Designing a nanobody against the bacterial amidohydrolase PncC

The target is PncC, a bacterial nicotinamide-nucleotide amidohydrolase. The site spans its N-terminal and C-terminal helices and a neighboring strand.

Target sequence: MDTQFLAEQVGQLLQQRGLSLGLAESCTGGLVAAYITNVAGASGYFLGGIVAYSVEVKYRLLGVSRRTLKSHGAVSAETAQEMARGARERLRVDVAVAITGIAGPTGALPGKPVGLTFMALAGPDSTLVRKYLWAGDRRANRESSARAALELLAEYLEQH

Starting nanobody (VHH): EVQLVESGGGLVQPGGSLRLSCAASRFLIMLYDLYWVRQAPGKGLEWVSEISAEDGTTKYPDSVKGRFTISRDNAKNTLYLQMNSLRPEDTAVYYCAALRRIVAVGLNENIDYRGQGTLVTVSS

This is the structural model for those sequences.
């Protein structure tokens, strides 16, 4: 299935709904934004993204609390939610999607295997949170995460 | 609102052909397994065809294999059923359906949608 084509279709839904979009990426490294900005006219709904690759950037730029980072770690449902809310606030968008995970081949922690990825979507009325466990290599896991972020956005737009 | 709307039904003679369409609104069919099912008068629902979201693999029961072809156009957000060599026993209300299994860990939910149906009558 074509992730670039999915990005085009999601963009059309955002335009139809009149909603703006922002991103907070970590393990995907800007790959979601790349799919989105390949769509001609994406500037009509996409305001931008923050690649918060380090714990410090999650704290400083997205406002992820030090308590959350200490208690739950950078790869957690709690951190993903705070990243999404932070992006929504800082970018002043209607909807923000956040991704944090362990793409591999290294970086596993106790209870957090390679491929573990959390995503959150913060909208005006609700927050969605998802947990994934990808079984691929580093590139495949990053690609799976980028696709799943677009799928989560499509799911939100179905409901709103 | 989310909708699936079937069209293309009608009266046709035995041996004839019809093409059914199923237009989706407010969701992307490319993410769903897609189905045609039918209900003949006084009968239960019968599976007629499916096309996989994952790889586009199609499946048919023996009763329609070789006569019916399911296809989709993701850009138009529309599912089709080409029905050839129609028989009186193909008379039914035909429904399209969409099903998506969520792959997220710890989430045991499916999303399913079904249309209102379109009547196909095969009669002399």
């Amino acid at each position: 299935m074509d992730t670039q084509f999915l990005a085009e279709q999601v963009g059309q839904l955002l335009q139809q709904r009149g909603l703006s979009l922002g991103l907070a990426e970590s393990c995907t490294g800007g790959l979601v934004a790349a799919y989105i900005t390949n769509v001609a006219g994406a500037s009509g709904y996409f305001l931008g993204g923050i690649v918060a690759y380090s714990v410090e950037v999650k704290y400083r730029l997205l406002g992820v609390s030090r308590r959350t980072l200490k208690s739950h770690g950078a790869v957690s449902a709690e951190t993903a939610q705070e990243m999404a809310r932070g992006a929504r606030e800082r970018l002043r968008v209607d909807v923000a999607v956040a991704i944090t995970g362990i793409a591999g081949p290294t970086g596993a922690l106790p209870g957090k295997p390679v491929g573990l990825t959390f995503m959150a979507l913060a909208g005006p009325d609700s927050t969605l949170v998802r947990k994934y466990l990808w079984a691929g290599d580093r590139r495949a896991n990053r690609e799976s995460s980028a696709r799943a972020a677009l799928e989560l956005l499509a799911e939100y737009l179905e409901q709103h | 609102e989310v909708q699936l709307v079937e069209s293309g039904g009608g009266l046709v003679q035995p041996g004839g052909s019809l093409r059914l369409s199923c237009a989706a609104s407010r969701f992307l069919i490319m993410l769903y397994d897609l189905y045609w099912v039918r209900q003949a008068p006084g009968k239960g629902l019968e599976w007629v065809s499916e096309i996989s979201a994952e790889d586009g693999t199609t499946k048919y029961p023996d009763s329609v294999k070789g006569r019916f072809t399911i296809s989709r156009d993701n850009a138009k957000n529309t599912l089709y059923l080409q029905m050839n060599s129609l028989r009186p026993e193909d008379t039914a209300v035909y429904y399209c359906a969409a099903l998506r299994r969520i792959v997220a860990v710890g989430l045991n939910e499916n999303i399913d949608y079904r249309g209102q149906g379109t009547l196909v009558t095969v009669s002399s």

Numbering runs sequentially along each chain, without an antibody scheme. All structures, and all judgments of stronger or weaker binding, are computed rather than measured.

Initially, the binder's CDR1 lays L28, M30 and L31 against the target's N-terminal helix. On the acidic C-terminal helix, binder R100 pairs with target E151, while binder F27, Y32 and Y113 meet target E158. CDR3 also runs along the target strand at R130 to Y132.

Round 1. According to the structural model, L28W sharply decreases binding. The CDR1 leucine rests against target Q9 and L13, and with tryptophan there the nanobody cannot be placed reliably. The indole is probably too bulky for that spot, so leucine stays.

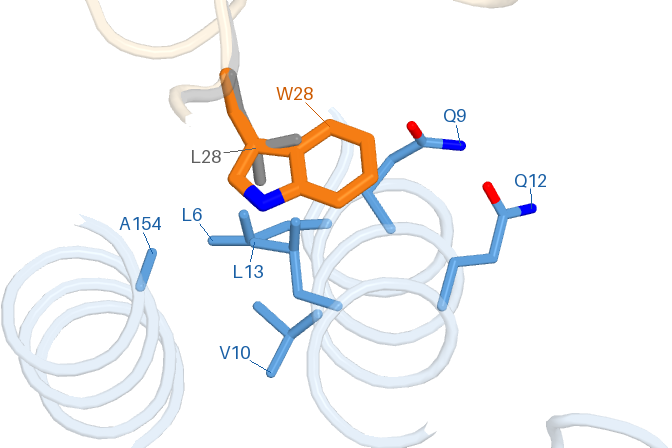
L28W overlaid on the earlier pose near target Q9, V10 and L13, with the old side chain gray, the new one orange and target residues blue. Here and below, any dashes link polar atoms that lie close in one sampled model; the discussion ignores those that don't recur across predictions.

Round 2. With R26L/L31F/Y113K, the predicted interaction suffers badly. In CDR1, R26 sits near the like-charged target R17, and L31 touches target M1, L6 and E151. In CDR3, Y113 hydrogen-bonds to target E158. The variant has no dependable binding mode and is dropped, with no way to assign blame among the three.

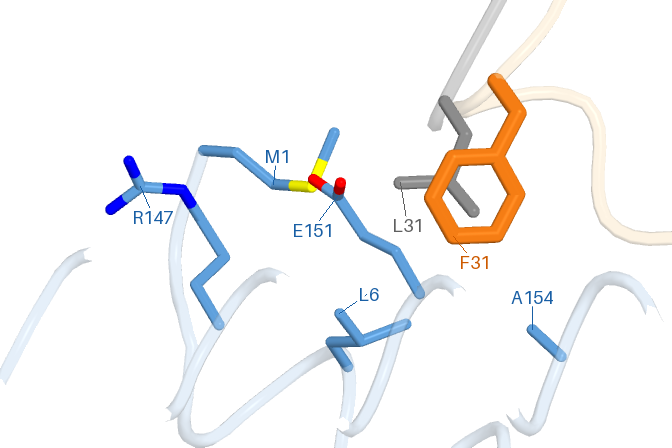
L31F beside target M1, L6 and E151.

Round 3. For S52G/N108T/Y113K, the computed call is improved binding relative to the starting design. Binder position 113 trades its hydrogen bond to target E158 for a salt bridge, a plausible source of the gain. Positions 52 (CDR2) and 108 (CDR3) make no lasting target contact before or after, though indirect effects are possible. Elsewhere, binder M30 gains target Q9, and binder I102 and E109 approach target E155, the latter with a like charge. Binder V103 and A104 lose target Y132 and R130, respectively. All three replacements carry forward.

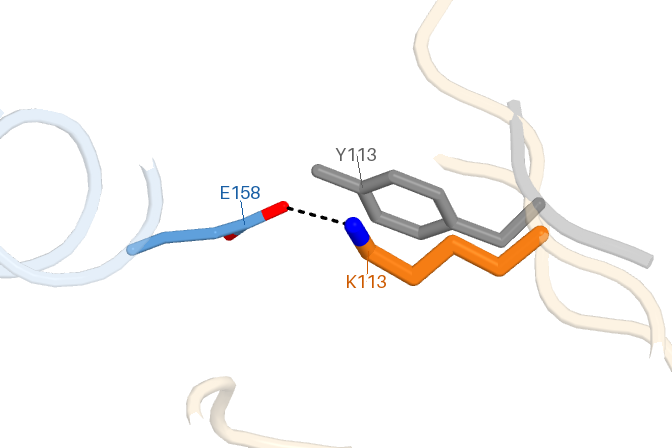
Y113K beside target E158.

Round 4. Relative to the best design so far, L28S/I102R/L107Y is predicted to strongly disfavor complex formation. It replaces three aliphatic contacts: L28 with target Q9 and L13, I102 with target E155, and L107 with target R130. No convincing pose remains, perhaps because that packing is disrupted, and the set is discarded.

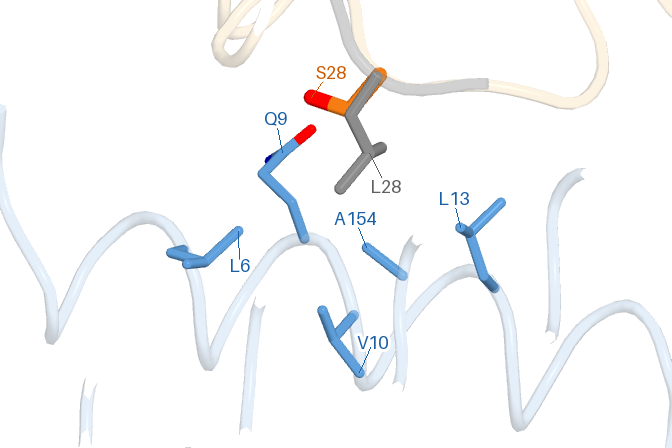
L28S overlaid on the earlier pose near target Q9 and L13.

Round 5. In the model, M30L decreases binding. Leucine touches the same target residues as methionine (M1, F5, L6 and Q9), so the contacts do not explain the loss. The longer, flexible methionine may fit the surface more closely, and it stays.

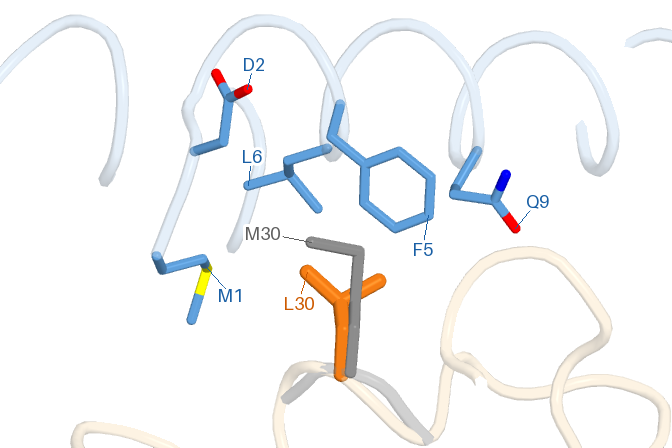
M30L among target M1, F5, L6 and Q9.

Round 6. The modelled interaction between the target and the I111Y variant suffers. This CDR3 isoleucine only grazes target E158, whereas tyrosine hydrogen-bonds to target E155. Binder A104 regains target R130, but binder M30 loses target Q9 and binder I102 loses target E155. The new bond apparently does not repay the displaced packing, so I111 remains.

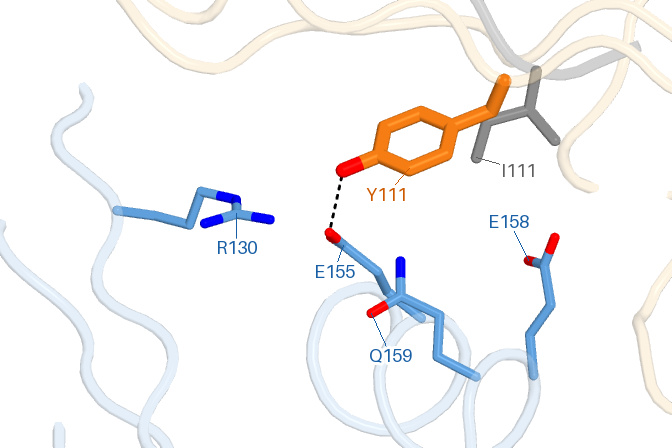
I111Y near target E155 and E158.

Round 7. For K113Y, the prediction is weaker binding than the best design so far. The salt bridge to target E158 gives way to a hydrogen bond and packing. Again, binder I102 loses target E155 while binder A104 regains target R130. This reversal isolates one part of round 3 and suggests that the positive charge itself helps. Lysine is kept.

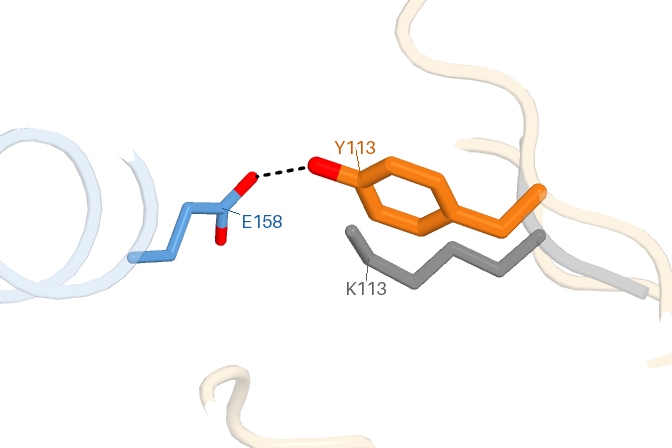
K113Y beside target E158.

Round 8. Compared with the best design so far, F27N/L31V/L107H seems to greatly disfavor the modelled complex. Beforehand, F27 lies against target E158, L31 against target L6 and E151, and L107 against target R130. Smaller or more polar side chains may cover these surfaces poorly, but there is no trustworthy pose to check. None is retained.

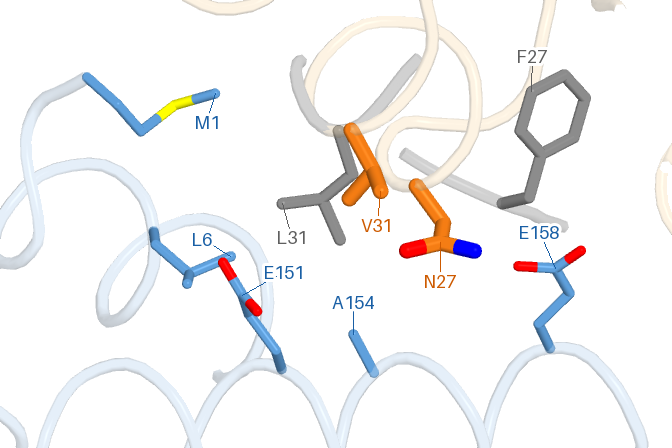
L31V and F27N overlaid on the earlier pose near target L6, E151 and E158.

Round 9. According to the model, M30W/L31K/L107E decreases binding drastically. It enlarges the residue facing target F5 and puts charges in place of two packed leucines. Pairing K31 with target E151 and E107 with target R130 looks reasonable on paper, yet no credible complex emerges and the variant is set aside.

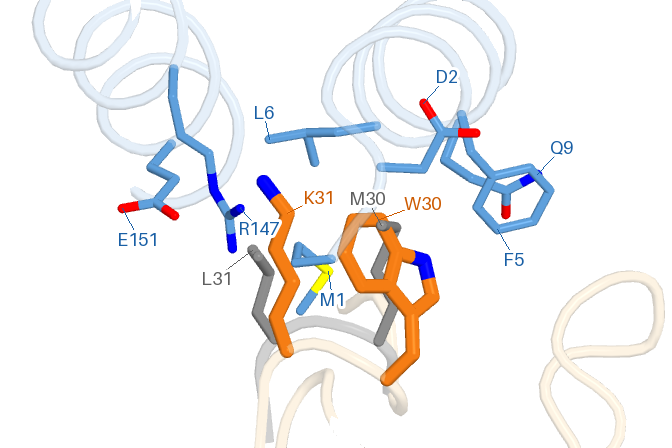
L31K and M30W overlaid on the earlier pose near target F5, L6 and E151.

Round 10. With M30W alone, the predicted interaction suffers severely. Methionine's fit against target M1, F5, L6 and Q9 gives way to an uncertain placement of the whole nanobody. Together with M30L, this suggests a preference for a slender, unbranched side chain, and M30 stays.

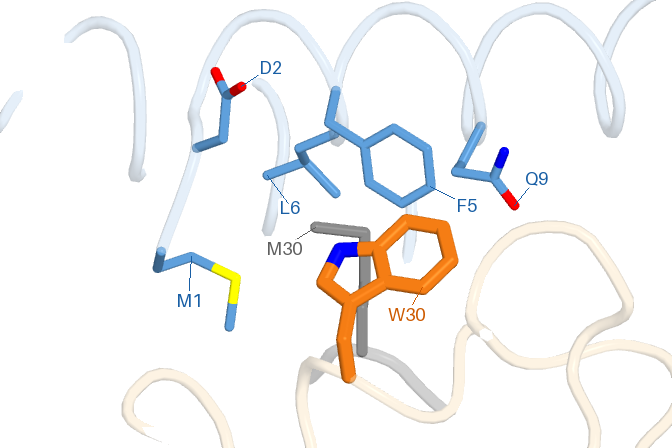
M30W overlaid on the earlier pose near target M1, F5, L6 and Q9.

Round 11. For M30W/E54G/L107Q, the computed call is much weaker binding. E54 in CDR2 only brushes target M1 and R147, and L107 leans on target R130. The variant lacks a reliable pose and is dropped. Since M30W does that unaided, we learn little about the other two replacements.

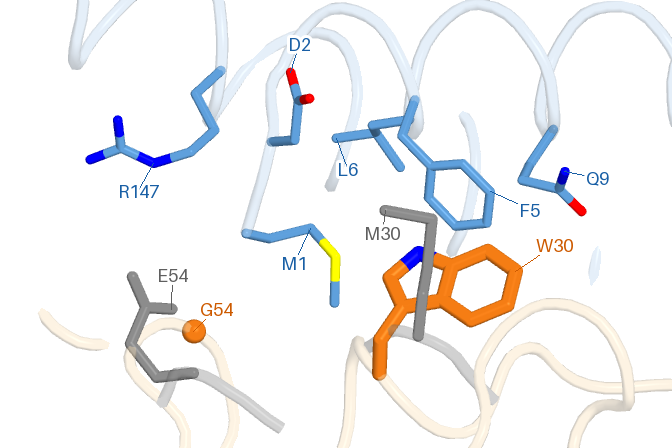
M30W and E54G near target M1, F5 and R147.

Round 12. Relative to the best design so far, R26G/L107F/K113S is expected to strongly disfavor association. Despite its like charge, binder R26 by now makes a backbone hydrogen bond to target R17. Glycine may loosen that loop, while serine cannot keep the salt bridge to target E158 and phenylalanine adds bulk by target R130. No clear pose distinguishes these explanations, and nothing carries forward.

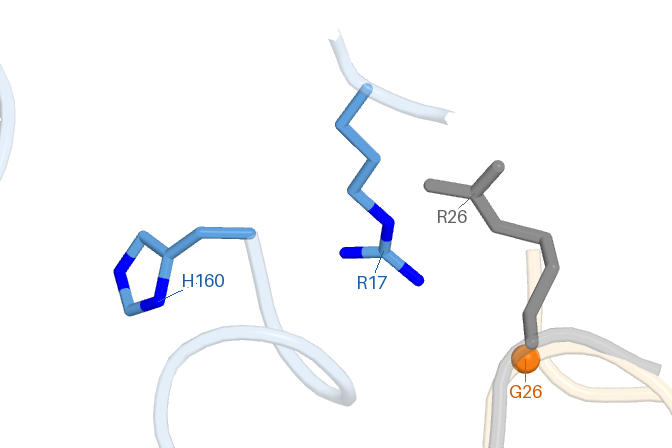
R26G overlaid on the earlier pose near target R17 and H160.

Round 13. In the structural model, L99Q increases binding. Neither side chain at this CDR3 position touches the target consistently, so the contacts offer no explanation. An effect on loop shape is one possibility. Q99 is adopted.

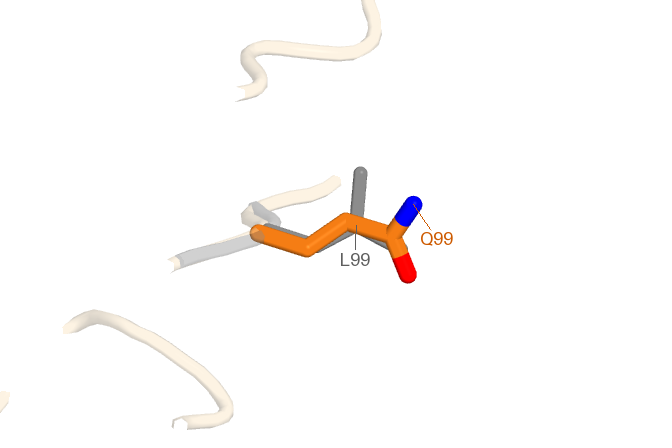
L99Q, with no target residue close enough to be drawn.

Round 14. With L28F/L31V/R100S, the computed interaction suffers heavily. L28 currently sits against target Q9, V10 and L13, L31 touches target M1, L6 and E151, and R100 forms a salt bridge with target E151. Reshaping both leucines while removing the charge leaves no well-defined complex. Their separate costs are unknown, and all three are discarded.

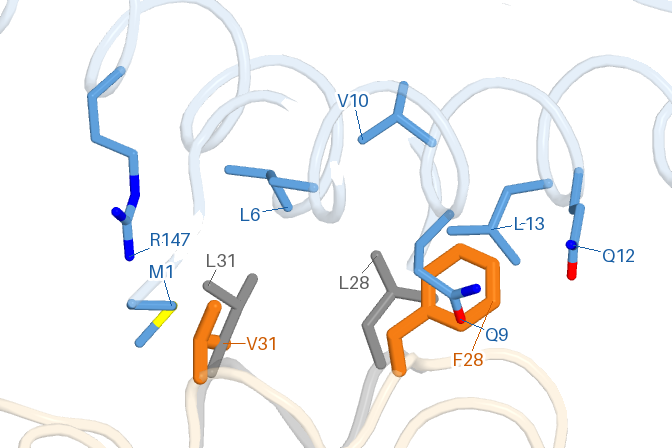
L28F and L31V overlaid on the earlier pose near target L6, Q9, V10 and L13.

Round 15. For E109K, the prediction is improved binding over the best design so far. The CDR3 glutamate lies near the equally negative target E155, and lysine turns that into a salt bridge. It also sits near the positive target R130, apparently a smaller cost than the gain. K109 is kept.

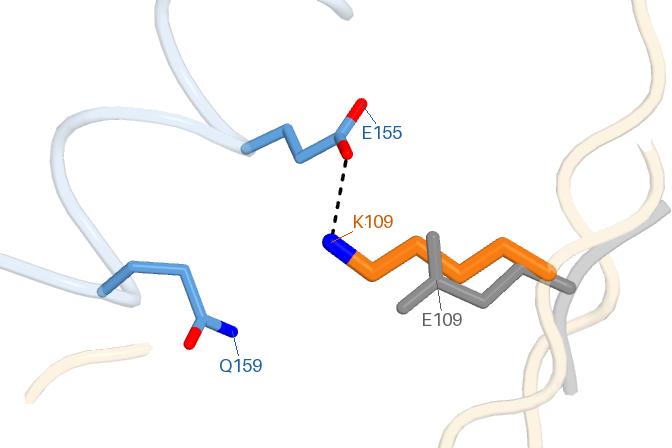
E109K near target E155 and Q159.

The best design overall carries S52G/L99Q/N108T/E109K/Y113K. It is predicted to bind far better than the start, with a confidently modelled interface.

Final sequence: EVQLVESGGGLVQPGGSLRLSCAASRFLIMLYDLYWVRQAPGKGLEWVSEIGAEDGTTKYPDSVKGRFTISRDNAKNTLYLQMNSLRPEDTAVYYCAAQRRIVAVGLTKNIDKRGQGTLVTVSS

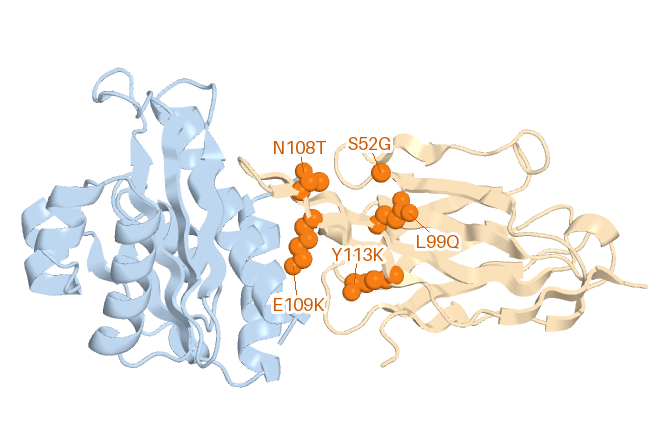
The final complex, with the target pale blue, the binder pale orange and side chains that differ from the start as orange spheres.

Against the target's N-terminal helix, the predictions favor moderately sized hydrophobic side chains: binder L28, M30 and L31. They disfavor tryptophan at 28 or 30 and leucine at 30. The case for L31 is less direct, since it only changes alongside other residues.

Along the acidic C-terminal helix, they favor positive partners: binder K109 for target E155 and binder K113 for target E158, alongside the existing pair of binder R100 and target E151. Binder F27, Y32 and I102 also engage this helix, while binder V105 makes a backbone hydrogen bond to target K131 and binder L107 covers target R130. Glutamine is preferred at binder position 99, despite having no steady contact. In CDR3, the predictions argue against an acid at 109 and against tyrosine at 111 or 113, even where it offers a hydrogen bond.